# Mutations in an antibody Fv against a Bacteroidota histidine kinase

The starting design is an antibody Fv that sits across helices and adjoining loops of a Bacteroidota histidine kinase, possibly one domain of it. All structures and binding outcomes here are computed, and none has been measured.

Target: MFNNYDFSGKKILIAEDERTNYLFLEALLKRTNAELIWAETGKSALEAVQKDASIDLILMDIKMPEMNGYEATHEIKKLRPNLPIIAQTAYALAGEKEKILGAGCDDYLSKPIMGKVLLEKIDHYINKK

Starting design: VH: QVQLQESGPGLVKPSETLSLTCTVSGFSIKYAYIHWVRQAPGKGLEWLGVIFFLGSKNYNTPFTSRLTISVDTSKNQFSLKLSSVTAADTAVYYCARQLFNLLGHWGQGTLVTVSS VL: EIVLTQSPDFQSVTPKEKVTITCRASQSVGSNLHWYQQKPDQSPKLLIKHASTLQSGIPSRFSGSGSGTDFTLTINSLEAEDAATYYCQQNNSWPYTFGQGTKLEIK

Predicted complex (target, then binder):
């Protein structure tokens, strides 16, 4: 597999509207011992952050119903500016990359998500104290 | 190529309102944040505030009663108004584009002098 | 609000020497501490992000360290072009704040 990462005691919110995509991320993170929370919309991701101050990092899919990932990122960063948010994006039109770079996310991952890159980026942000 | 350009009057009288615009190009303002930072002559950088393209904003505490930051998305323009100015408000004013939550692109700055 | 205090305010330095600038936060900012360089008559330029990560295009003689409340910017072999004012900045909490600055001049 990949390098061993231990995220015991950490809580990761996964904002992803499709179950298959969530299950893929869950499988990649399974061995890290992180506690995973699934939100199916930007709105429910925001609600989860409002209810749980112990969330350590967010994987935020940009395309979601009701409240998209940009809008959710903005609302979450109003509440917790130091909460790391890693955007998930397809290789999109040139305008999409520009929006991600400007939109308040701390980093991004291009789909298809590569497990090694995912774990390295999470490790970089989640262990900051 | 990303550009930010501050503009406004170079001289403002005490007690009046300082008004500046920041015209941006080379990136989409949709979902963008623009920050305003000032620097009094010979002094350090002072963060004034930030605006999100939909109008949501945060101001530095001393400025909450005098500062208004706004956006006109149709013109790719961000604006700053600072009311009731004194000589202490003399400074170079910068707008800066947020990139990965950092101030990555800065305008050239514009000097505003508050004098009778 | 989080106050950032830099030390020293001013330093006159000899080329090729090692220079250390500190920044102390009034409360923890984790790794959300960044350094900017401002040369005379220029806009600030992002130098180091997240305490220790060099911005693209910045020479390797610059480095940063620290977490929590105590942070250090180091220039390991000062060059004449490094004469500038250096600012730390935090984005851990609203409002964002800058340190008061450290001015480096060449002897």
């Amino acid at each position: 597999m990949f390098n061993n990462y231990d995220f015991s005691g950490k809580k990761i919110l996964i904002a992803e509207d499709e179950r298959t995509n969530y299950l893929f991320l869950e499988a990649l993170l399974k061995r890290t011992n992180a506690e995973l929370i699934w939100a199916e919309t930007g709105k429910s991701a925001l609600e989860a952050v409002q209810k749980d101050a112990s969330i350590d990092l967010i994987l935020m899919d940009i395309k979601m119903p009701e409240m998209n990932g940009y809008e959710a990122t903005h609302e979450i960063k109003k509440l917790r500016p130091n909460l790391p948010i890693i955007a998930q994006t397809a290789y999109a039109l040139a305008g999409e990359k520009e929006k991600i770079l400007g939109a308040g996310c701390d980093d991004y991952l291009s789909k298809p998500i590569m497990g090694k890159v995912l774990l390295e980026k999470i490790d970089h942000y989640i262990n900051k104290k | 190529q990303v550009q930010l350009q501050e503009s406004g009057p170079g001289l403002v009288k005490p007690s009046e309102t300082l008004s500046l615009t920041c015209t941006v190009s080379g990136f989409s303002i949709k979902y963008a944040y623009i920050h305003w930072v000032r620097q009094a002559p010979g002094k350090g950088l002072e963060w004034l505030g930030v605006i999100f393209f939909l109008g949501s904003k945060n101001y530095n505490t001393p400025f909450t009663s005098r500062l208004t930051i706004s956006v006109d998305t149709s013109k790719n323009q961000f604006s700053l108004k600072l009311s009731s100015v004194t000589a202490a408000d003399t400074a170079v004013y910068y707008c800066a584009r947020q990139l990965f939550n950092l101030l990555g692109h800065w305008g050239q700055g514009t000097l505003v002098t508050v004098s009778s | 609000e989080i106050v950032l205090t830099q030390s020293p305010d001013f330093q006159s330095v000899t080329p090729k020497e090692k220079v250390t600038i500190t920044c102390r936060a009034s409360q923890s900012v984790g790794s959300n501490l960044h350094w900017y360089q401002q040369k005379p008559d220029q806009s600030p330029k992002l130098l180091i992000k997240h305490a220790s990560t060099l911005q693209s295009g910045i020479p390797s003689r610059f480095s940063g360290s620290g977490s929590g409340t105590d942070f250090t910017l180091t220039i390991n072999s000062l060059e004449a072009e490094d004469a500038a004012t250096y600012y730390c900045q935090q984005n851990n909490s609203w409002p964002y704040t800058f340190g008061q600055g450290t001015k480096l001049e060449i002897k």

Numbering is sequential along each chain, and binder residues are labelled heavy or light. Heavy Tyr33, Phe52 and Ser56 gather around target His74, while heavy Tyr31 lies against target Tyr70 and Lys99. CDR-H3 follows the target from Glu98 to Asp107, and the light chain meets target Pro81, Asn82 and Lys128. Each round mutates the reference, the best design so far.

## Round 1: heavy L99V

Heavy Leu99, in CDR-H3, rests against target Leu101. Carrying L99V, the binder forms a stronger predicted interaction than the starting design and becomes the reference. Valine only grazes target Leu101, but heavy Tyr33 gains contact with target Gly104, and heavy Asn101 a hydrogen bond to the target Cys105 backbone. The shorter side chain may let its neighbours settle closer.

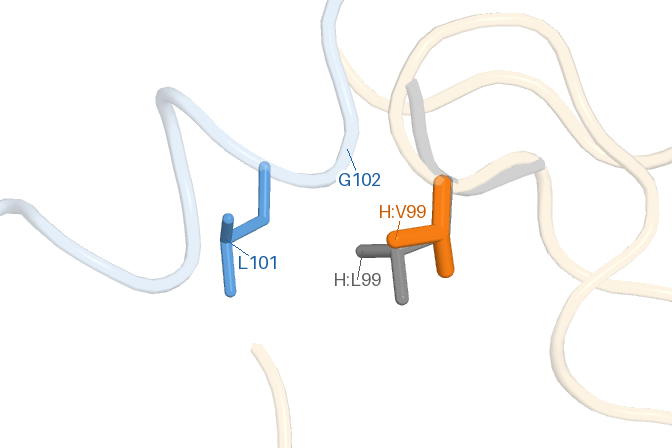
Heavy L99V beside target Leu101 and Gly102, with the old side chain gray, the new one orange and target residues blue. In every panel, a dashed line is a polar contact in that particular model; only those that persist from model to model count as bonds in the text.

## Round 2: heavy S56T

Heavy Ser56, in CDR-H2, touches and hydrogen-bonds to target His74. The computed outcome of S56T is a large loss of engagement. No reliable pose emerges. Threonine keeps the hydroxyl, so its added methyl may be too bulky here.

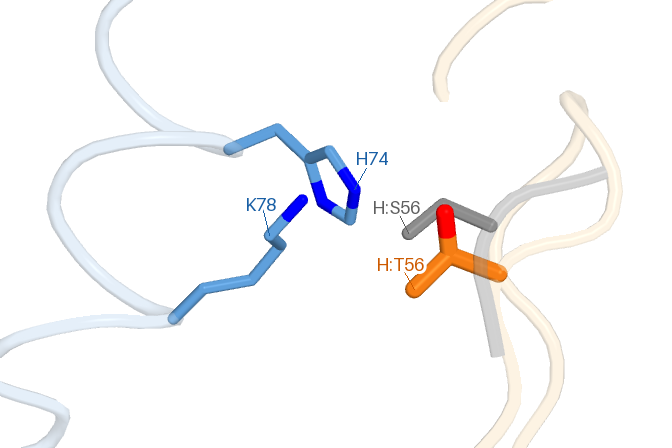
Heavy S56T beside target His74 and Lys78.

## Round 3: heavy S56K

Lysine replaces the same serine, removing the hydroxyl that bonds to target His74. With S56K in place, the binder is predicted to bind far worse. Its placement is uncertain. Like threonine, lysine may crowd the site, and its charge could also repel target Lys78.

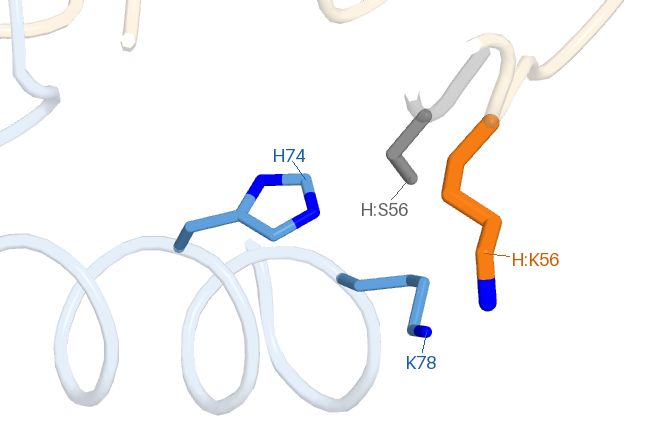
Heavy S56K beside target His74 and Lys78.

## Round 4: heavy Y33V

Heavy Tyr33, in CDR-H1, hydrogen-bonds to target His74 and lies against it, Ala103 and Gly104. With Y33V, the binder is expected to bind much less tightly. Valine merely brushes target Gly102. Heavy Phe52 and Phe53 gain contacts, but heavy Tyr31 loses its bond to target Asn68 and heavy Asn101 leaves target Gly104, suggesting that the interface shifts without the ring.

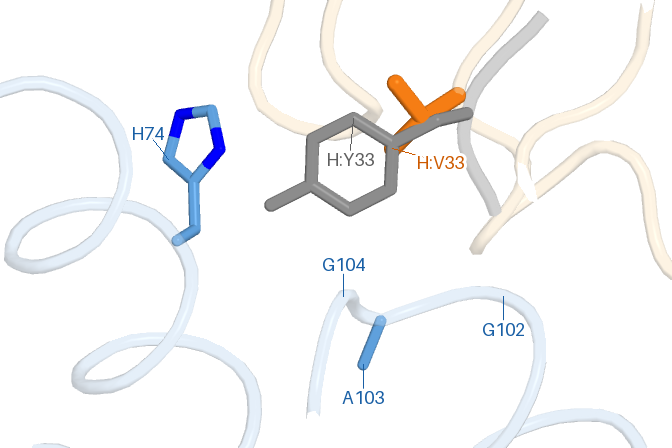
Heavy Y33V with target His74, Gly102, Ala103 and Gly104.

## Round 5: heavy F100Y

Heavy Phe100, in CDR-H3, shares a backbone hydrogen bond with target Leu101 and contacts it, Asp106, Asp107 and Tyr108. Bearing F100Y, the binder is modelled to bind far less strongly. It cannot be placed with confidence; the added hydroxyl may find neither room nor a partner.

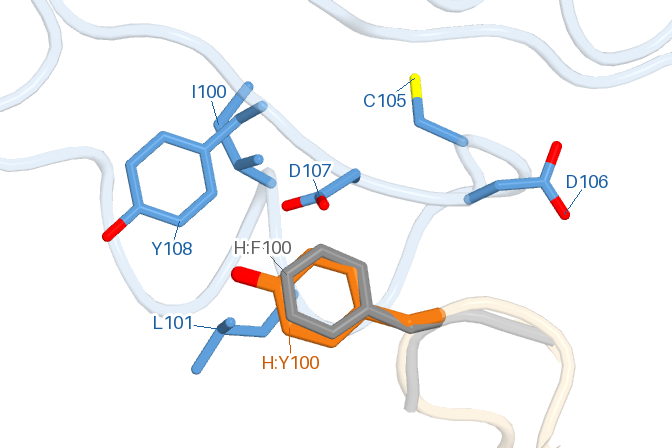
Heavy F100Y, laid onto the reference pose, with target Leu101, Asp106, Asp107 and Tyr108.

## Round 6: heavy Y31Q

Heavy Tyr31, in CDR-H1, hydrogen-bonds to target Asn68 and leans on target Tyr70 and Lys99. Carrying Y31Q, the binder forms a far weaker predicted interaction than the reference. The pose is unresolved. Glutamine can hydrogen-bond but probably cannot replace the broad aromatic face.

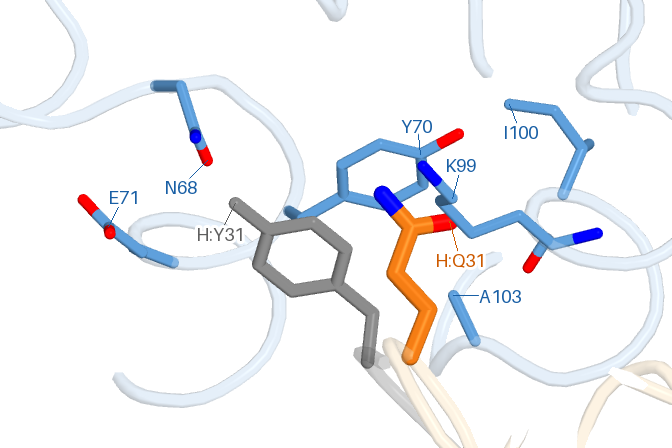
Heavy Y31Q, laid onto the reference pose, with target Asn68, Tyr70 and Lys99.

## Round 7: light N91S

Light Asn91, in CDR-L3, only grazes target Pro81. The predicted outcome of N91S is a loss of engagement. Serine makes no lasting target contact, and heavy Tyr33 and Asn101 both lose target Gly104, although heavy Tyr31 and Phe100 gain contacts. The asparagine may help position the neighbouring loops.

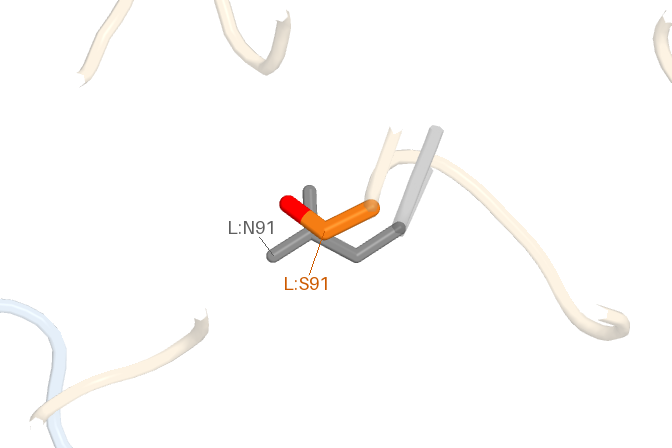
Light N91S, with no target residue close enough to draw.

## Round 8: heavy F52T + F100S

Heavy Phe52, in CDR-H2, rests on target His74, and heavy Phe100 on the patch around target Leu101. With F52T + F100S in place, modelled binding is far worse. No dependable pose results. Lost hydrophobic packing is a likely cause, though the mutations' effects cannot be separated.

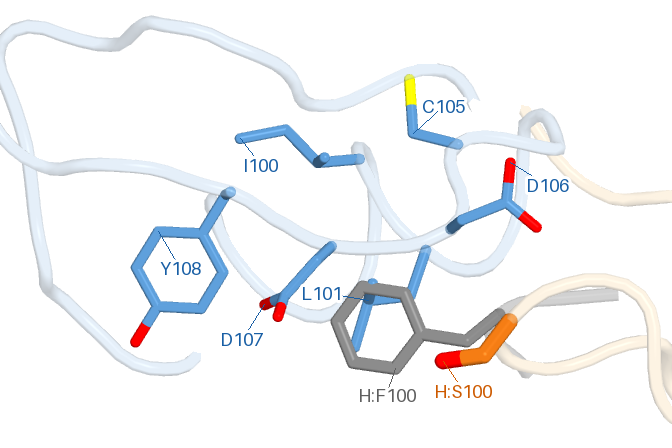
Heavy F100S with target Leu101, Asp106, Asp107 and Tyr108.

## Round 9: heavy N101S + light S31A

Heavy Asn101 hydrogen-bonds to target Asp106 and the backbone of target Gly104 and Cys105; light Ser31, in CDR-L1, touches target Lys128. With N101S + S31A, the binder is expected to bind less tightly. Light Ala31 keeps its contact, whereas heavy Ser101 only skims target Cys105 and Asp106. The missing hydrogen bonds could explain the loss, but neither mutation is tested alone.

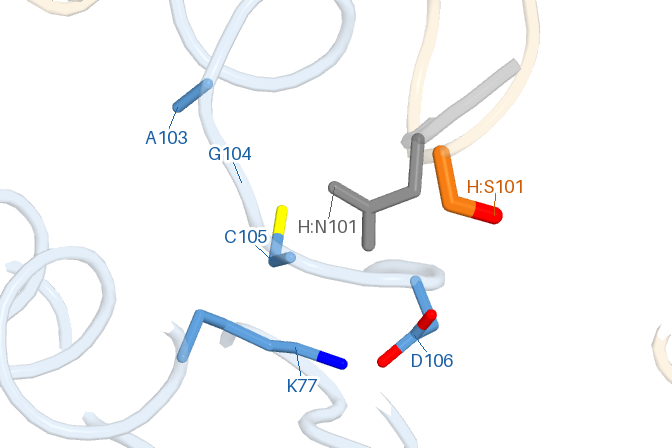
Heavy N101S with target Gly104, Cys105 and Asp106.

## Round 10: heavy F52Q + S56E

Heavy Phe52 and Ser56 both contact target His74. Bearing F52Q + S56E, the binder is predicted to bind far less strongly. Its position is uncertain. Removing the ring, enlarging the serine, or both may spoil the fit around the histidine.

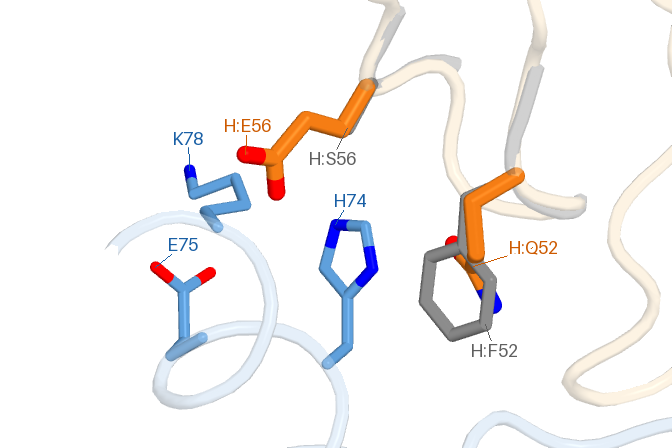
Heavy F52Q + S56E, laid onto the reference pose, with target His74, Glu75 and Lys78.

## Round 11: heavy Y31P + R97K

Heavy Tyr31 meets target Asn68, Tyr70 and Lys99; heavy Arg97, in CDR-H3, forms a salt bridge with target Glu98 and hydrogen-bonds to its backbone. Carrying Y31P + R97K, the binder forms a far weaker computed interaction than the reference. No trustworthy pose is found. Proline removes the aromatic ring, and lysine keeps the charge without arginine's bonding geometry, so either could contribute.

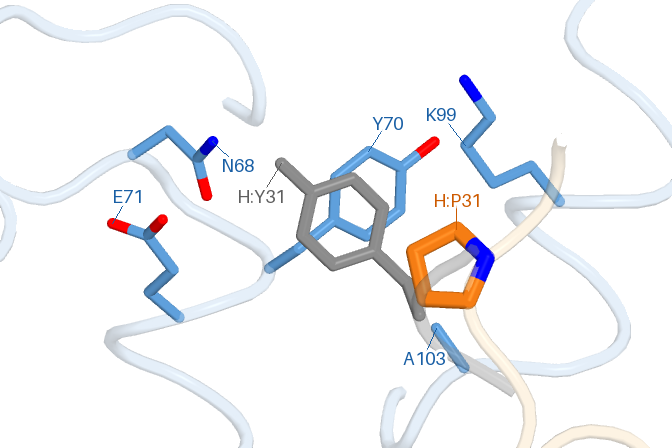
Heavy Y31P, laid onto the reference pose, with target Asn68, Tyr70 and Lys99.

## Round 12: heavy F27P + Y33R

In CDR-H1, heavy Phe27 brushes target Glu98, while heavy Tyr33 spans target His74, Ala103 and Gly104. The modelled outcome of F27P + Y33R is a large loss of engagement. The new contacts cannot be assigned reliably. Proline may distort the loop, and charged arginine may fit the tyrosine's site poorly.

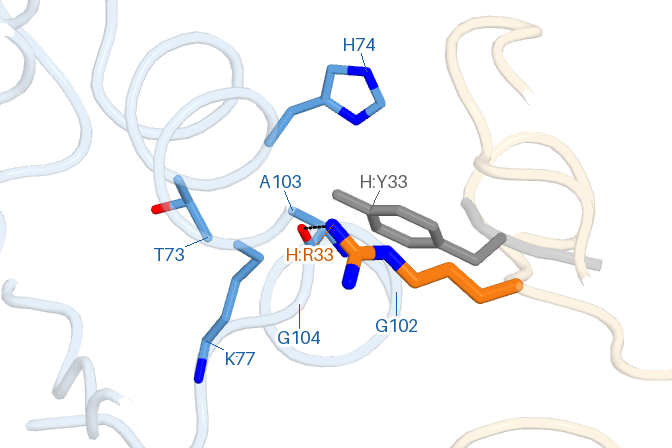
Heavy Y33R with target His74, Lys77, Ala103 and Gly104.

## Round 13: heavy F100L

Heavy Phe100 lies against target Leu101, Asp106, Asp107 and Tyr108. With F100L in place, the binder is predicted to bind better, and the mutation joins L99V in the reference. Leucine keeps the backbone hydrogen bond to target Leu101 and all the packing except that with Tyr108. The contacts alone do not explain the gain, but together with F100Y it suggests a snug site suited to a smaller hydrophobic group.

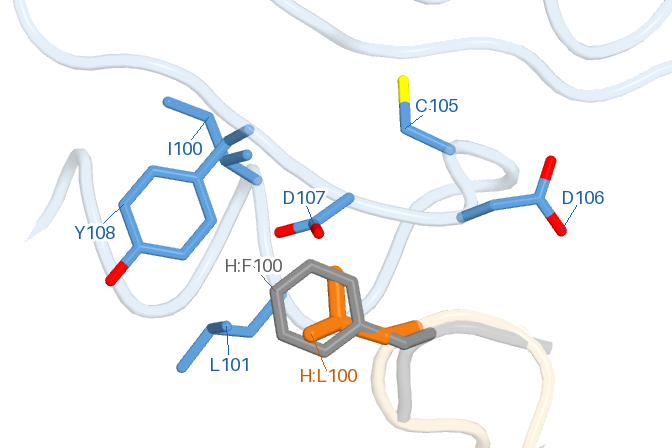
Heavy F100L with target Leu101, Asp106, Asp107 and Tyr108.

## Round 14: light W94D

Light Trp94, in CDR-L3, rests against target Pro81. With W94D, the binder is expected to bind less tightly. Aspartate makes no persistent contact. Light Asn92 trades packing against target Asn82 for a backbone hydrogen bond, and heavy Gln98 loses its bond to the target Ala103 backbone. A small charged group probably cannot cover the nonpolar proline as the indole does.

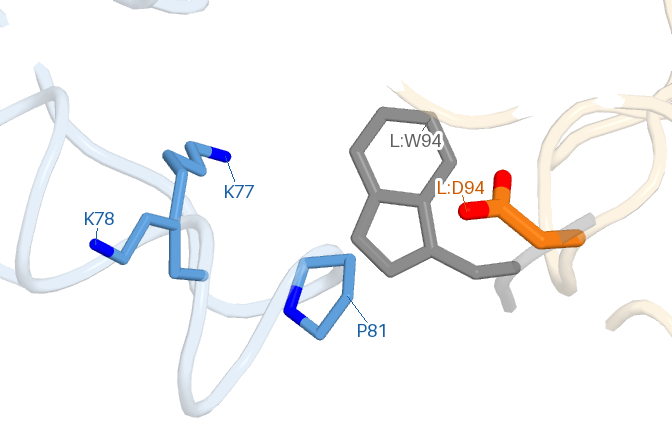
Light W94D with target Lys77, Lys78 and Pro81.

## Round 15: heavy F52L + light T53S

Heavy Phe52 sits on target His74, and light Thr53, in CDR-L2, scarcely reaches target His124. Bearing F52L + T53S, the binder is computed to bind far less strongly. Light Ser53 keeps the faint contact, heavy Leu52 only grazes target His74 and Lys78, and heavy Gln98 loses its bond to target Ala103. Lost aromatic packing is a plausible cause, though it is not isolated.

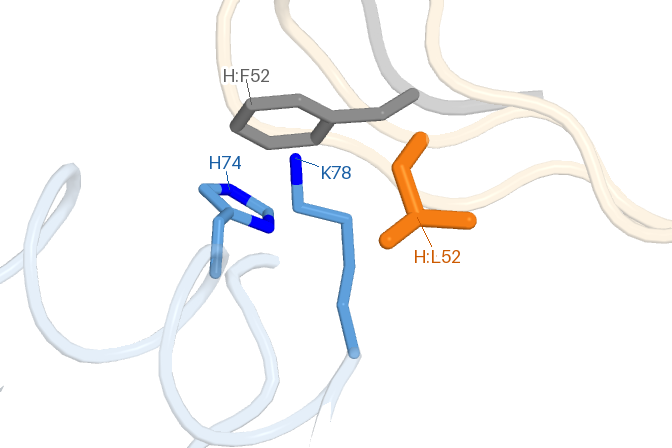
Heavy F52L beside target His74 and Lys78.

## Round 16: heavy F53Y + L54D

Heavy Phe53 and Leu54, in CDR-H2, have no consistent contact with the target. Carrying F53Y + L54D, the binder forms a stronger predicted interaction than the reference, and both mutations are kept. Neither new residue engages the target steadily, and heavy Leu100 loses contact with target Asp107, so the contacts leave the gain unexplained. More polar side chains may suit this part of the loop.

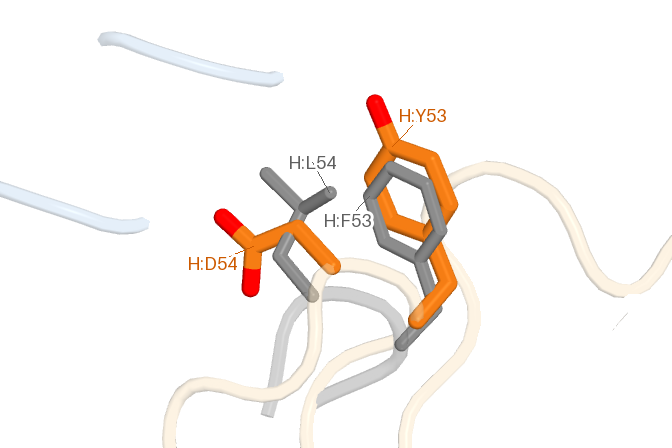
Heavy F53Y + L54D, with no target residue close enough to draw.

## Round 17: heavy Y33Q

Heavy Tyr33 still hydrogen-bonds to target His74 and covers target Ala103 and Gly104. The predicted outcome of Y33Q is a large loss of engagement. Glutamine only skims target Gly102 to Gly104. Heavy Ser56, Gln98 and Asn101 lose hydrogen bonds, and heavy Asp54 nears the like-charged target Glu75, although heavy Tyr31 and Phe52 gain contacts. As with valine and arginine, the missing aromatic ring may unsettle the wider interface.

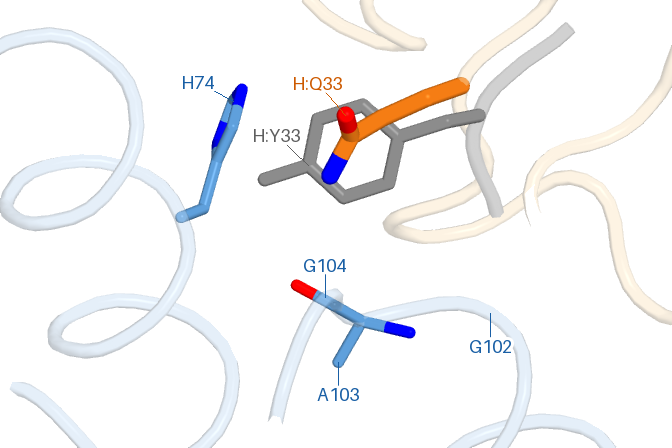
Heavy Y33Q with target His74, Gly102, Ala103 and Gly104.

## Final design: heavy F53Y + L54D + L99V + F100L

The best design comes from round 16. It is predicted to bind far better than the starting design, and its interface is modelled with confidence.

Final sequence: VH: QVQLQESGPGLVKPSETLSLTCTVSGFSIKYAYIHWVRQAPGKGLEWLGVIFYDGSKNYNTPFTSRLTISVDTSKNQFSLKLSSVTAADTAVYYCARQVLNLLGHWGQGTLVTVSS VL: EIVLTQSPDFQSVTPKEKVTITCRASQSVGSNLHWYQQKPDQSPKLLIKHASTLQSGIPSRFSGSGSGTDFTLTINSLEAEDAATYYCQQNNSWPYTFGQGTKLEIK

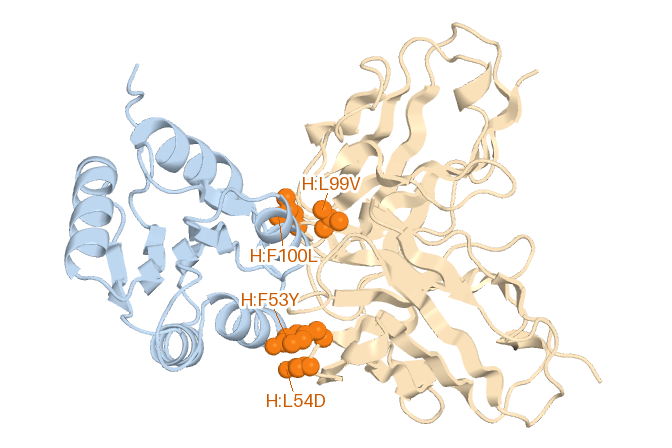
The final complex, with the target pale blue, the binder pale orange and side chains that differ from the start as orange spheres.

## What the target wants from a binder

The predictions favor enclosing target His74 with tyrosine at heavy 33, a small serine at heavy 56 and probably phenylalanine at heavy 52, which is only changed in pairs. They also favor aromatic faces at heavy Tyr31 and light Trp94, and asparagine at light 91.

In CDR-H3 they prefer compact hydrophobic residues, heavy Val99 and Leu100, near target Leu101. Heavy Arg97 and Asn101 supply polar contacts to target Glu98 and the Gly104 to Asp106 loop, though the evidence for keeping them comes from paired mutations. Heavy Tyr53 and Asp54 are favored together despite lacking steady contacts.

The predictions disfavor removing either CDR-H1 tyrosine, enlarging heavy Ser56, placing tyrosine at heavy 100, or putting aspartate at light 94.